Student: What is the starting design, and how does it sit on its target?

The target is an ASCH domain-containing protein from Nitrosomonas marina: MKPLFIPLNAWAYEQFEAGTKTDELRRYGPRWNEKTCIPGRPAILSRGYGTKNRMSGTISAFKKVHGSQLNSAYKEAVLRVYGTLDIDVAVISITDLEDIK

The binder is an 80-residue minibinder: QKATEDEEKLVEVMLLIERAQSNPEYYKKYKKMTFEEFAEEIAKKLEKNPIFKEVMSNPKYRKIVYKMLKDEWLLYKKEQ

Backbone model:
């Protein structure tokens, strides 16, 4: 199966790289859903849309969670990015991260 | 160095495009639109956003953003 491409801002990329972030939060929709974020599917995490800073990983879990039901830290992240909790959120768990040389 | 910052601004625009889309319950609406209608609706919602304006003022990045919009639109078409 083709790897799921996950472009990240610098903060999110660095947090995955450091191991302090294991979940990516995106708006649930045609790009981020049960059919695209299948556990076991390979992922490519990219710092921006460039090709110089990328990691490979594996989708380990997927959850669709309404923004109002998220824990406090995830609520803050969703509010910062999307400006509302009144959306369904794709919670995408990613493991086995390795730099791509 | 500057190119890296601009590439990260493209990620911000992609997230803004996702934010500007209607709730997934509106899939029927987007499935019936032409690409031009879809792109115009999203761009109109983002036209005053400073990051979007900056990115769209660069012809190279503008082409990339239209490709992002096309890819999103095609995902709606394939959900049928």
């Amino acid at each position: 199966m083709k790897p799921l491409f996950i472009p990240l801002n610098a903060w999110a990329y660095e947090q995955f790289e450091a191991g302090t972030k294991t979940d990516e939060l995106r708006r649930y929709g045609p790009r981020w859903n049960e059919k695209t974020c299948i556990p076991g599917r390979p992922a490519i995490l990219s710092r921006g849309y460039g090709t110089k800073n990328r990691m490979s990983g594996t989708i380990s879990a997927f959850k669709k969670v309404h923004g109002s039901q998220l824990n406090s830290a995830y609520k803050e992240a969703v509010l910062r990015v999307y400006g509302t909790l009144d959306i369904d959120v794709a919670v995408i768990s990613i493991t086995d991260l390795e730099d791509i040389k | 160095q500057k190119a890296t910052e601009d590439e990260e601004k493209l990620v911000e625009v992609m997230l803004l495009i996702e934010r500007a889309q209607s709730n997934p319950e509106y899939y029927k609406k987007y499935k019936k639109m032409t690409f031009e209608e879809f792109a115009e609706e999203i761009a109109k919602k983002l036209e005053k956003n400073p990051i979007f304006k900056e990115v769209m003022s660069n012809p190279k990045y503008r082409k990339i953003v239209y490709k992002m919009l096309k890819d999103e639109w095609l995902l709606y078409k394939k959900e049928q």

Tutor: Its first helix lays Val11 against target Pro7, Leu8, Gly48 and Tyr49, while its Glu18 and Arg19 reach target Trp32 and Tyr82. Its second and fifth helices cover the target loop around Pro30. Every structure and outcome here comes from a prediction model's rating of the interface, with nothing measured in a lab. The best design so far serves as each mutant's parent.

Student: What does E8Y/V11W do?

Tutor: Predicted affinity falls sharply, and no reliable pose emerges. Binder Glu8 loses the charge that pairs with target Arg47, and tryptophan may be too large for Val11's niche. Either could be responsible.

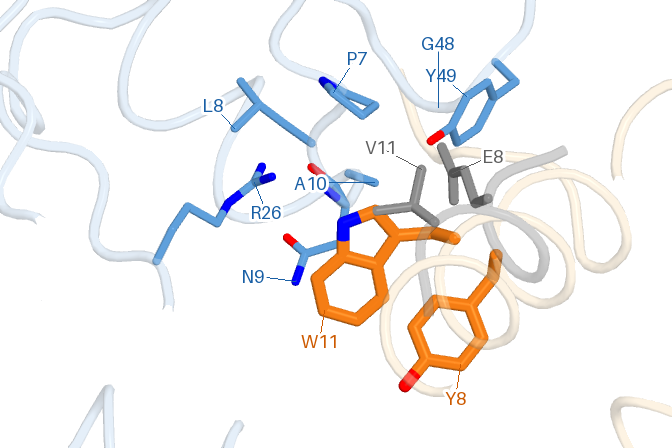
E8Y/V11W near target Pro7, Ala10 and Tyr49, with old side chains gray, new ones orange and target residues blue. Dashes in these pictures mark polar contacts in a single prediction; the text counts only contacts that most of the models share.

Student: And E12Q/L15N?

Tutor: It comes out far behind in the prediction, without a trustworthy pose. Binder Glu12 only grazes target Asn9, but Leu15 rests against target Arg26 and Val81, where a polar amide may be a poor substitute.

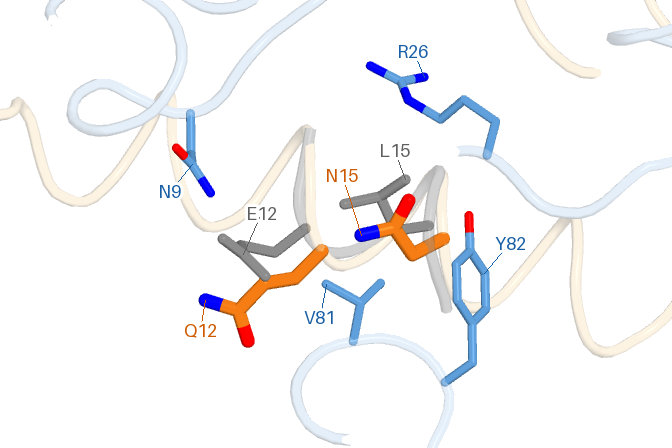
E12Q/L15N beside target Asn9, Arg26 and Val81.

Student: What about the charge reversals E8R/E18K?

Tutor: The mutant is far inferior by the score, and its placement is uncertain. The parent's glutamates pair with target Arg47 and hydrogen-bond to target Trp32 and Tyr82. Positive replacements plausibly clash with this arginine-rich surface.

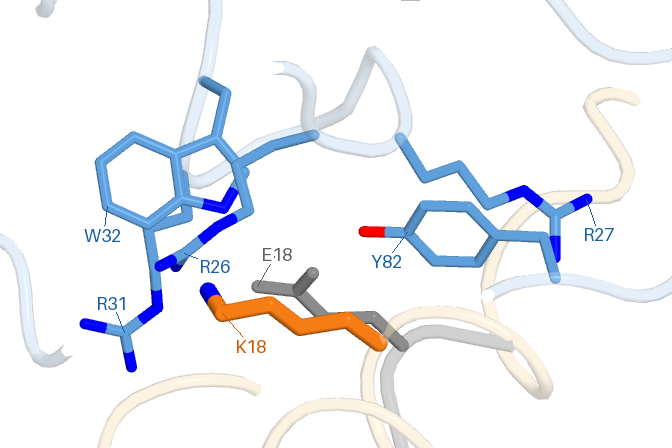
E18K laid onto the parent's pose, near target Arg31, Trp32 and Tyr82.

Student: How does Q21N/P24F fare?

Tutor: It comes out behind in the prediction, with no dependable pose to explain why. In the parent, Gln21 makes a backbone hydrogen bond with target Arg27, and Pro24 touches target Tyr28. Removing proline might also alter the second helix's start.

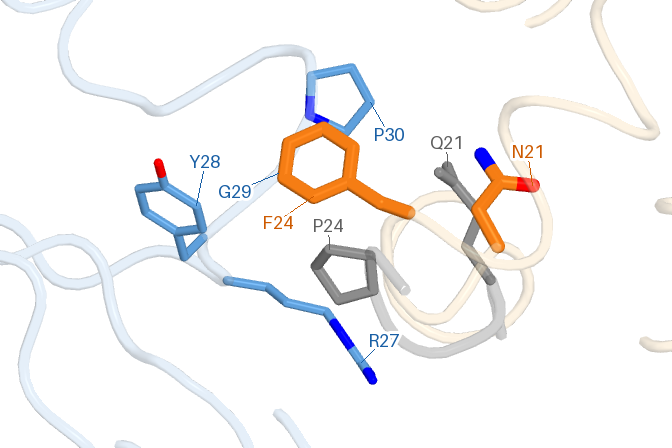
Q21N/P24F near target Arg27 and Tyr28.

Student: And E7W/E18Y?

Tutor: Predicted affinity drops steeply, and the model cannot settle on a pose. Binder Glu7 only brushes target Gly48 to Gly50, whereas Glu18 hydrogen-bonds to target Trp32 and Tyr82. Either ring may crowd its site.

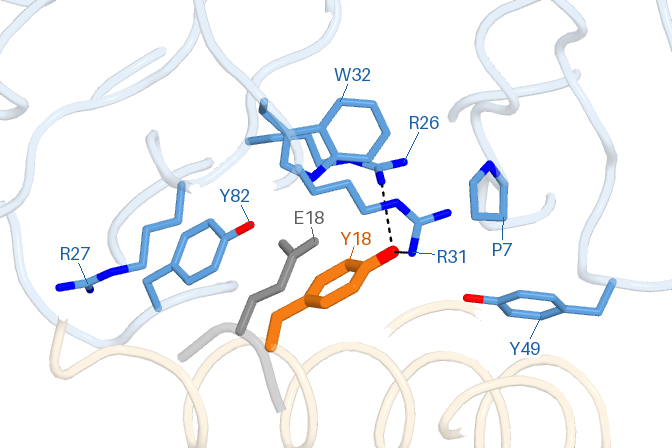
E18Y among target Arg31, Trp32 and Tyr82.

Student: What happens with M14F/S22G?

Tutor: It comes out ahead in the prediction and becomes the parent. Binder Met14 touches just target Pro7, while Phe14 also reaches Arg31, Trp32 and Tyr49, so its ring probably fills that hollow better. Binder Glu7 gains a backbone bond to target Tyr49, and Glu18 trades target Tyr82 for a salt bridge with Arg31. Gly22, like the serine, hardly meets target Arg27, though it may contribute through flexibility.

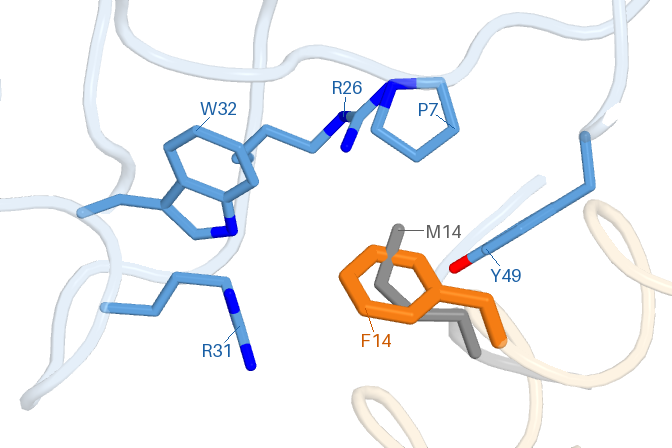
M14F among target Pro7, Arg31, Trp32 and Tyr49.

Student: What about E7S/V11M?

Tutor: The score is about level, so the parent stays. Binder Ser7 keeps the backbone bond to target Tyr49, which needs no particular side chain, but loses the surrounding packing. Met11 exchanges target Tyr49 for Asn9. Both may be tolerated, or their effects may cancel.

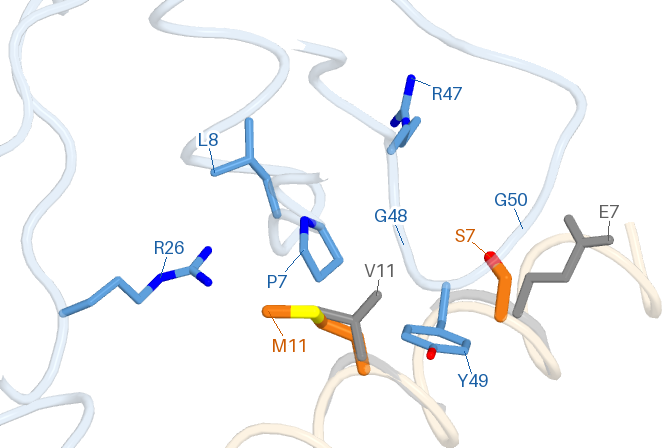
E7S/V11M near target Pro7, Leu8, Gly48 and Tyr49.

Student: And V11A/F14M?

Tutor: This mutant is much inferior by the score and lacks a convincing pose. Both mutations remove bulk beside target Pro7 and Tyr49, probably leaving the patch underfilled.

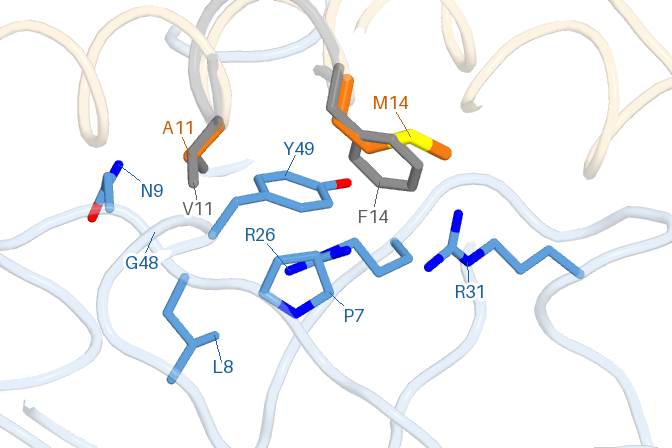
V11A/F14M beside target Pro7, Arg31 and Tyr49.

Student: What does E8L do alone?

Tutor: Predicted affinity rises, and Leu8 is carried forward. Binder Glu8 has a salt bridge to target Arg47 and a hydrogen bond to target Ala10's backbone; leucine simply lies against both residues. Binder Ile64 also gains contact with target Tyr49. Exposed salt bridges compete with water, so covering arginine's nonpolar stem may be worth more.

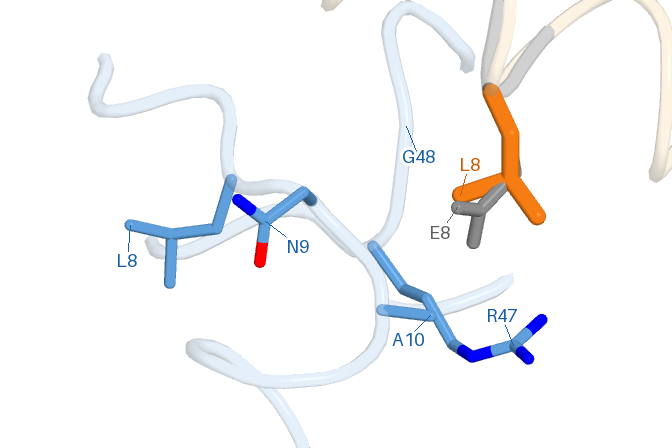
E8L beside target Ala10 and Arg47.

Student: How about E5K/E79M?

Tutor: It is superior by the score and becomes the parent. The contacts do not explain this: binder position 5 has no consistent partner either way, and Met79 does not keep even Glu79's glancing touch on target Pro30.

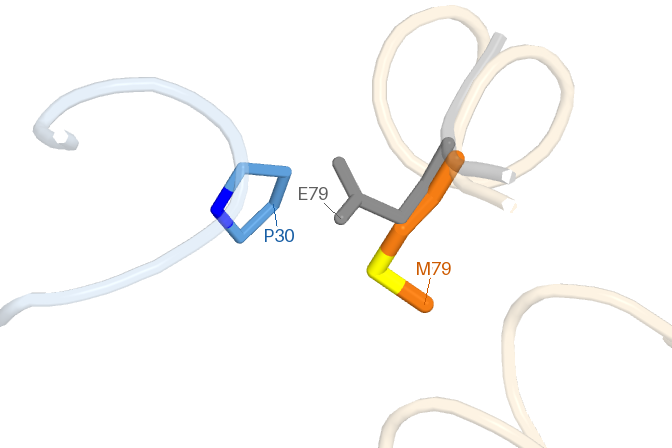
E79M near target Pro30.

Student: And T4E/R19K?

Tutor: It lands far behind in the prediction. Binder Thr4 skims target Lys52, while Glu4 forms a salt bridge with target Arg47, which loses contact with binder Ala3. Lys19 still touches target Tyr82 but lacks Arg19's hydrogen bond to target Val81's backbone. This pair cannot apportion the loss.

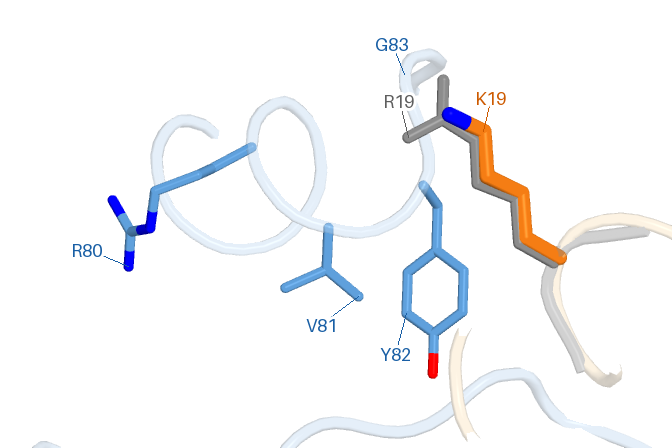
R19K beside target Val81 and Tyr82.

Student: What does L10V/V11I give?

Tutor: A large fall in predicted affinity. Binder position 10 still touches target Tyr49, while Ile11 swaps target Leu8 for Tyr49. Binder Phe14 loses target Pro7, and Glu18 loses its salt bridge to target Arg31. Small changes of shape may be shifting the whole helix.

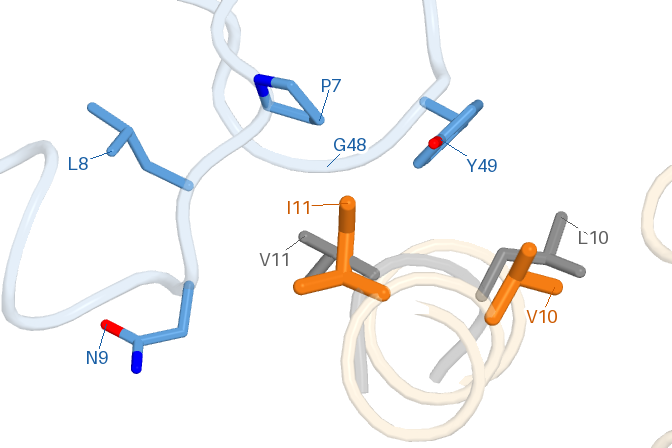
L10V/V11I near target Pro7, Leu8 and Tyr49.

Student: And R19L/M68I?

Tutor: By the score it is far inferior. Binder Leu19 keeps contact with target Tyr82, but its side chain cannot hydrogen-bond as arginine's can. Ile68 touches target Tyr49 as methionine does, though its branching could fit less well.

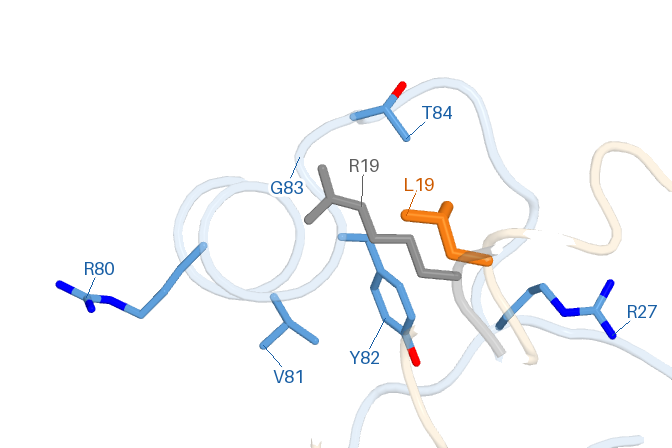
R19L near target Val81 and Tyr82.

Student: What about L15Y/R19F?

Tutor: Predicted affinity falls. Binder Tyr15 adds a hydrogen bond to target Arg26, but Phe19 keeps only the contact with target Tyr82, dropping the bond to Val81. Binder Gln21 and Tyr27 both lose target Arg27, so the rings may displace that neighboring region.

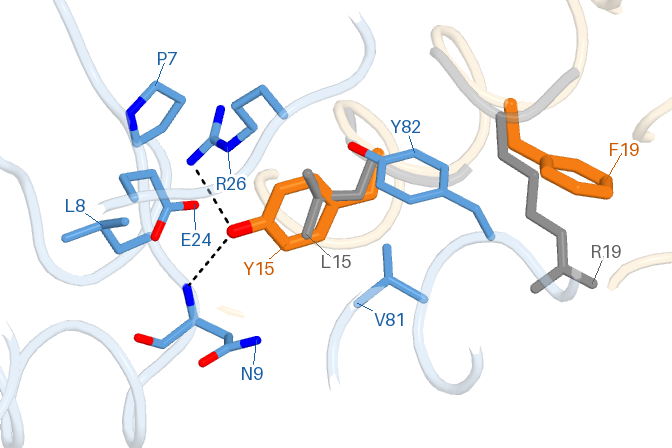
L15Y/R19F near target Arg26, Val81 and Tyr82.

Student: And T4E by itself?

Tutor: It comes out behind in the prediction. Binder Glu4 again pairs with target Arg47, and binder Lys2 no longer sits near that like charge. Both look favorable, but losing binder Ala3's contact with Arg47 may outweigh them. T4E/R19K falls further from the same parent, suggesting lysine carries its own cost.

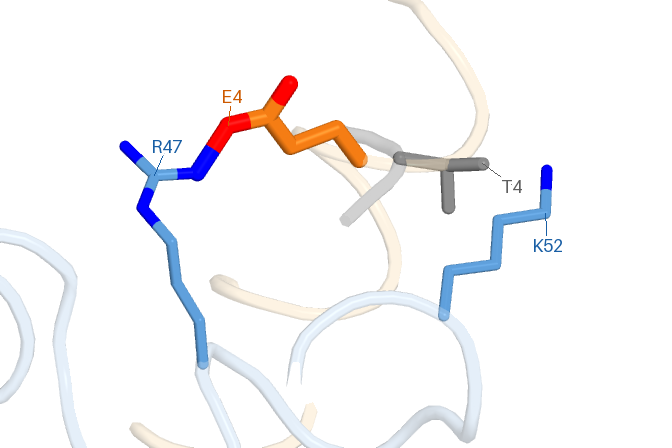
T4E near target Arg47 and Lys52.

Student: What happens with E18Q/G22P?

Tutor: The mutant comes out ahead in the prediction and is the new parent. Binder Gln18 keeps the hydrogen bond to target Trp32 without the salt bridge to Arg31. Pro22 gives up glycine's backbone bond to target Arg27, but binder Arg19 gains one, while trading its bond to target Val81 for packing. Binder Ala3 also bonds to target Asn53. Proline may steady the loop, though neither mutation is isolated.

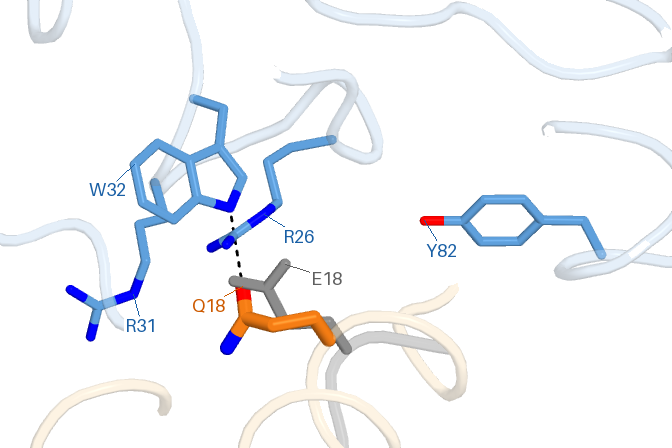
E18Q near target Arg31, Trp32 and Tyr82.

Student: And R19K/P22G?

Tutor: It is inferior by the score. Binder Lys19 bonds to target Val81's backbone, so that bond alone cannot explain the preference for arginine. Bonding to target Arg27 is reshuffled: binder Gly22 and Gln18 gain bonds, while position 19 and Asn23 lose theirs. Arginine's broader tip or proline's rigidity may be what is missing.

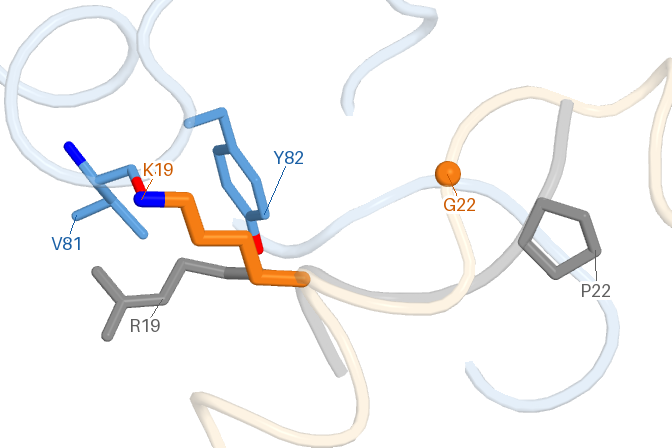
R19K/P22G with target Val81 and Tyr82.

Student: Which design is best overall?

Tutor: The one carrying E5K/E8L/M14F/E18Q/S22P/E79M, far ahead of the start in the prediction and with a confidently modelled interface: QKATKDELKLVEVFLLIQRAQPNPEYYKKYKKMTFEEFAEEIAKKLEKNPIFKEVMSNPKYRKIVYKMLKDEWLLYKKMQ

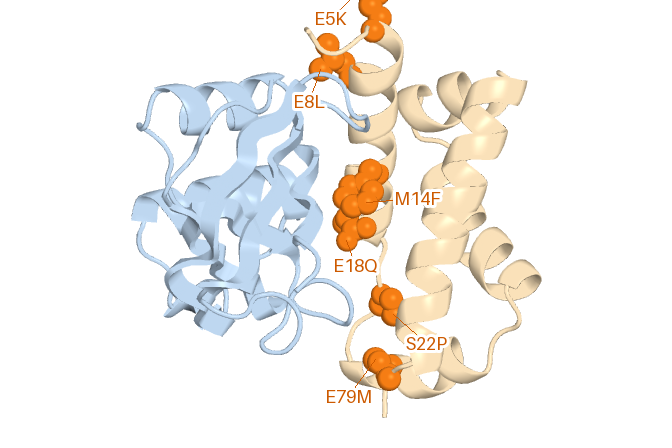
The final complex, with the target pale blue, the binder pale orange and side chains differing from the start as orange spheres.

Student: So what does this target want from a binder?

Tutor: The predictions favor a closely fitted nonpolar patch against target Pro7, Trp32 and Tyr49, built from binder Val11 and Phe14, with Ile64 and Met68 alongside. They favor leucine at binder position 8 against target Arg47, a hydrogen-bond acceptor such as glutamine at 18 for target Trp32, and arginine at 19 against target Val81 and Tyr82. The binder loop around Pro22 engages target Arg27, while binder Tyr27, Glu72, Leu75 and Tyr76 cover target Pro30 and Arg31.

Mutants that replace binder Arg19 or Leu15, put lysine or tyrosine at 18, or put alanine, isoleucine or tryptophan at 11 all fall behind, although each carries a second mutation. The single mutations argue against chasing salt bridges: facing target Arg47, the predictions prefer leucine to glutamate at binder position 8, and threonine to glutamate at 4.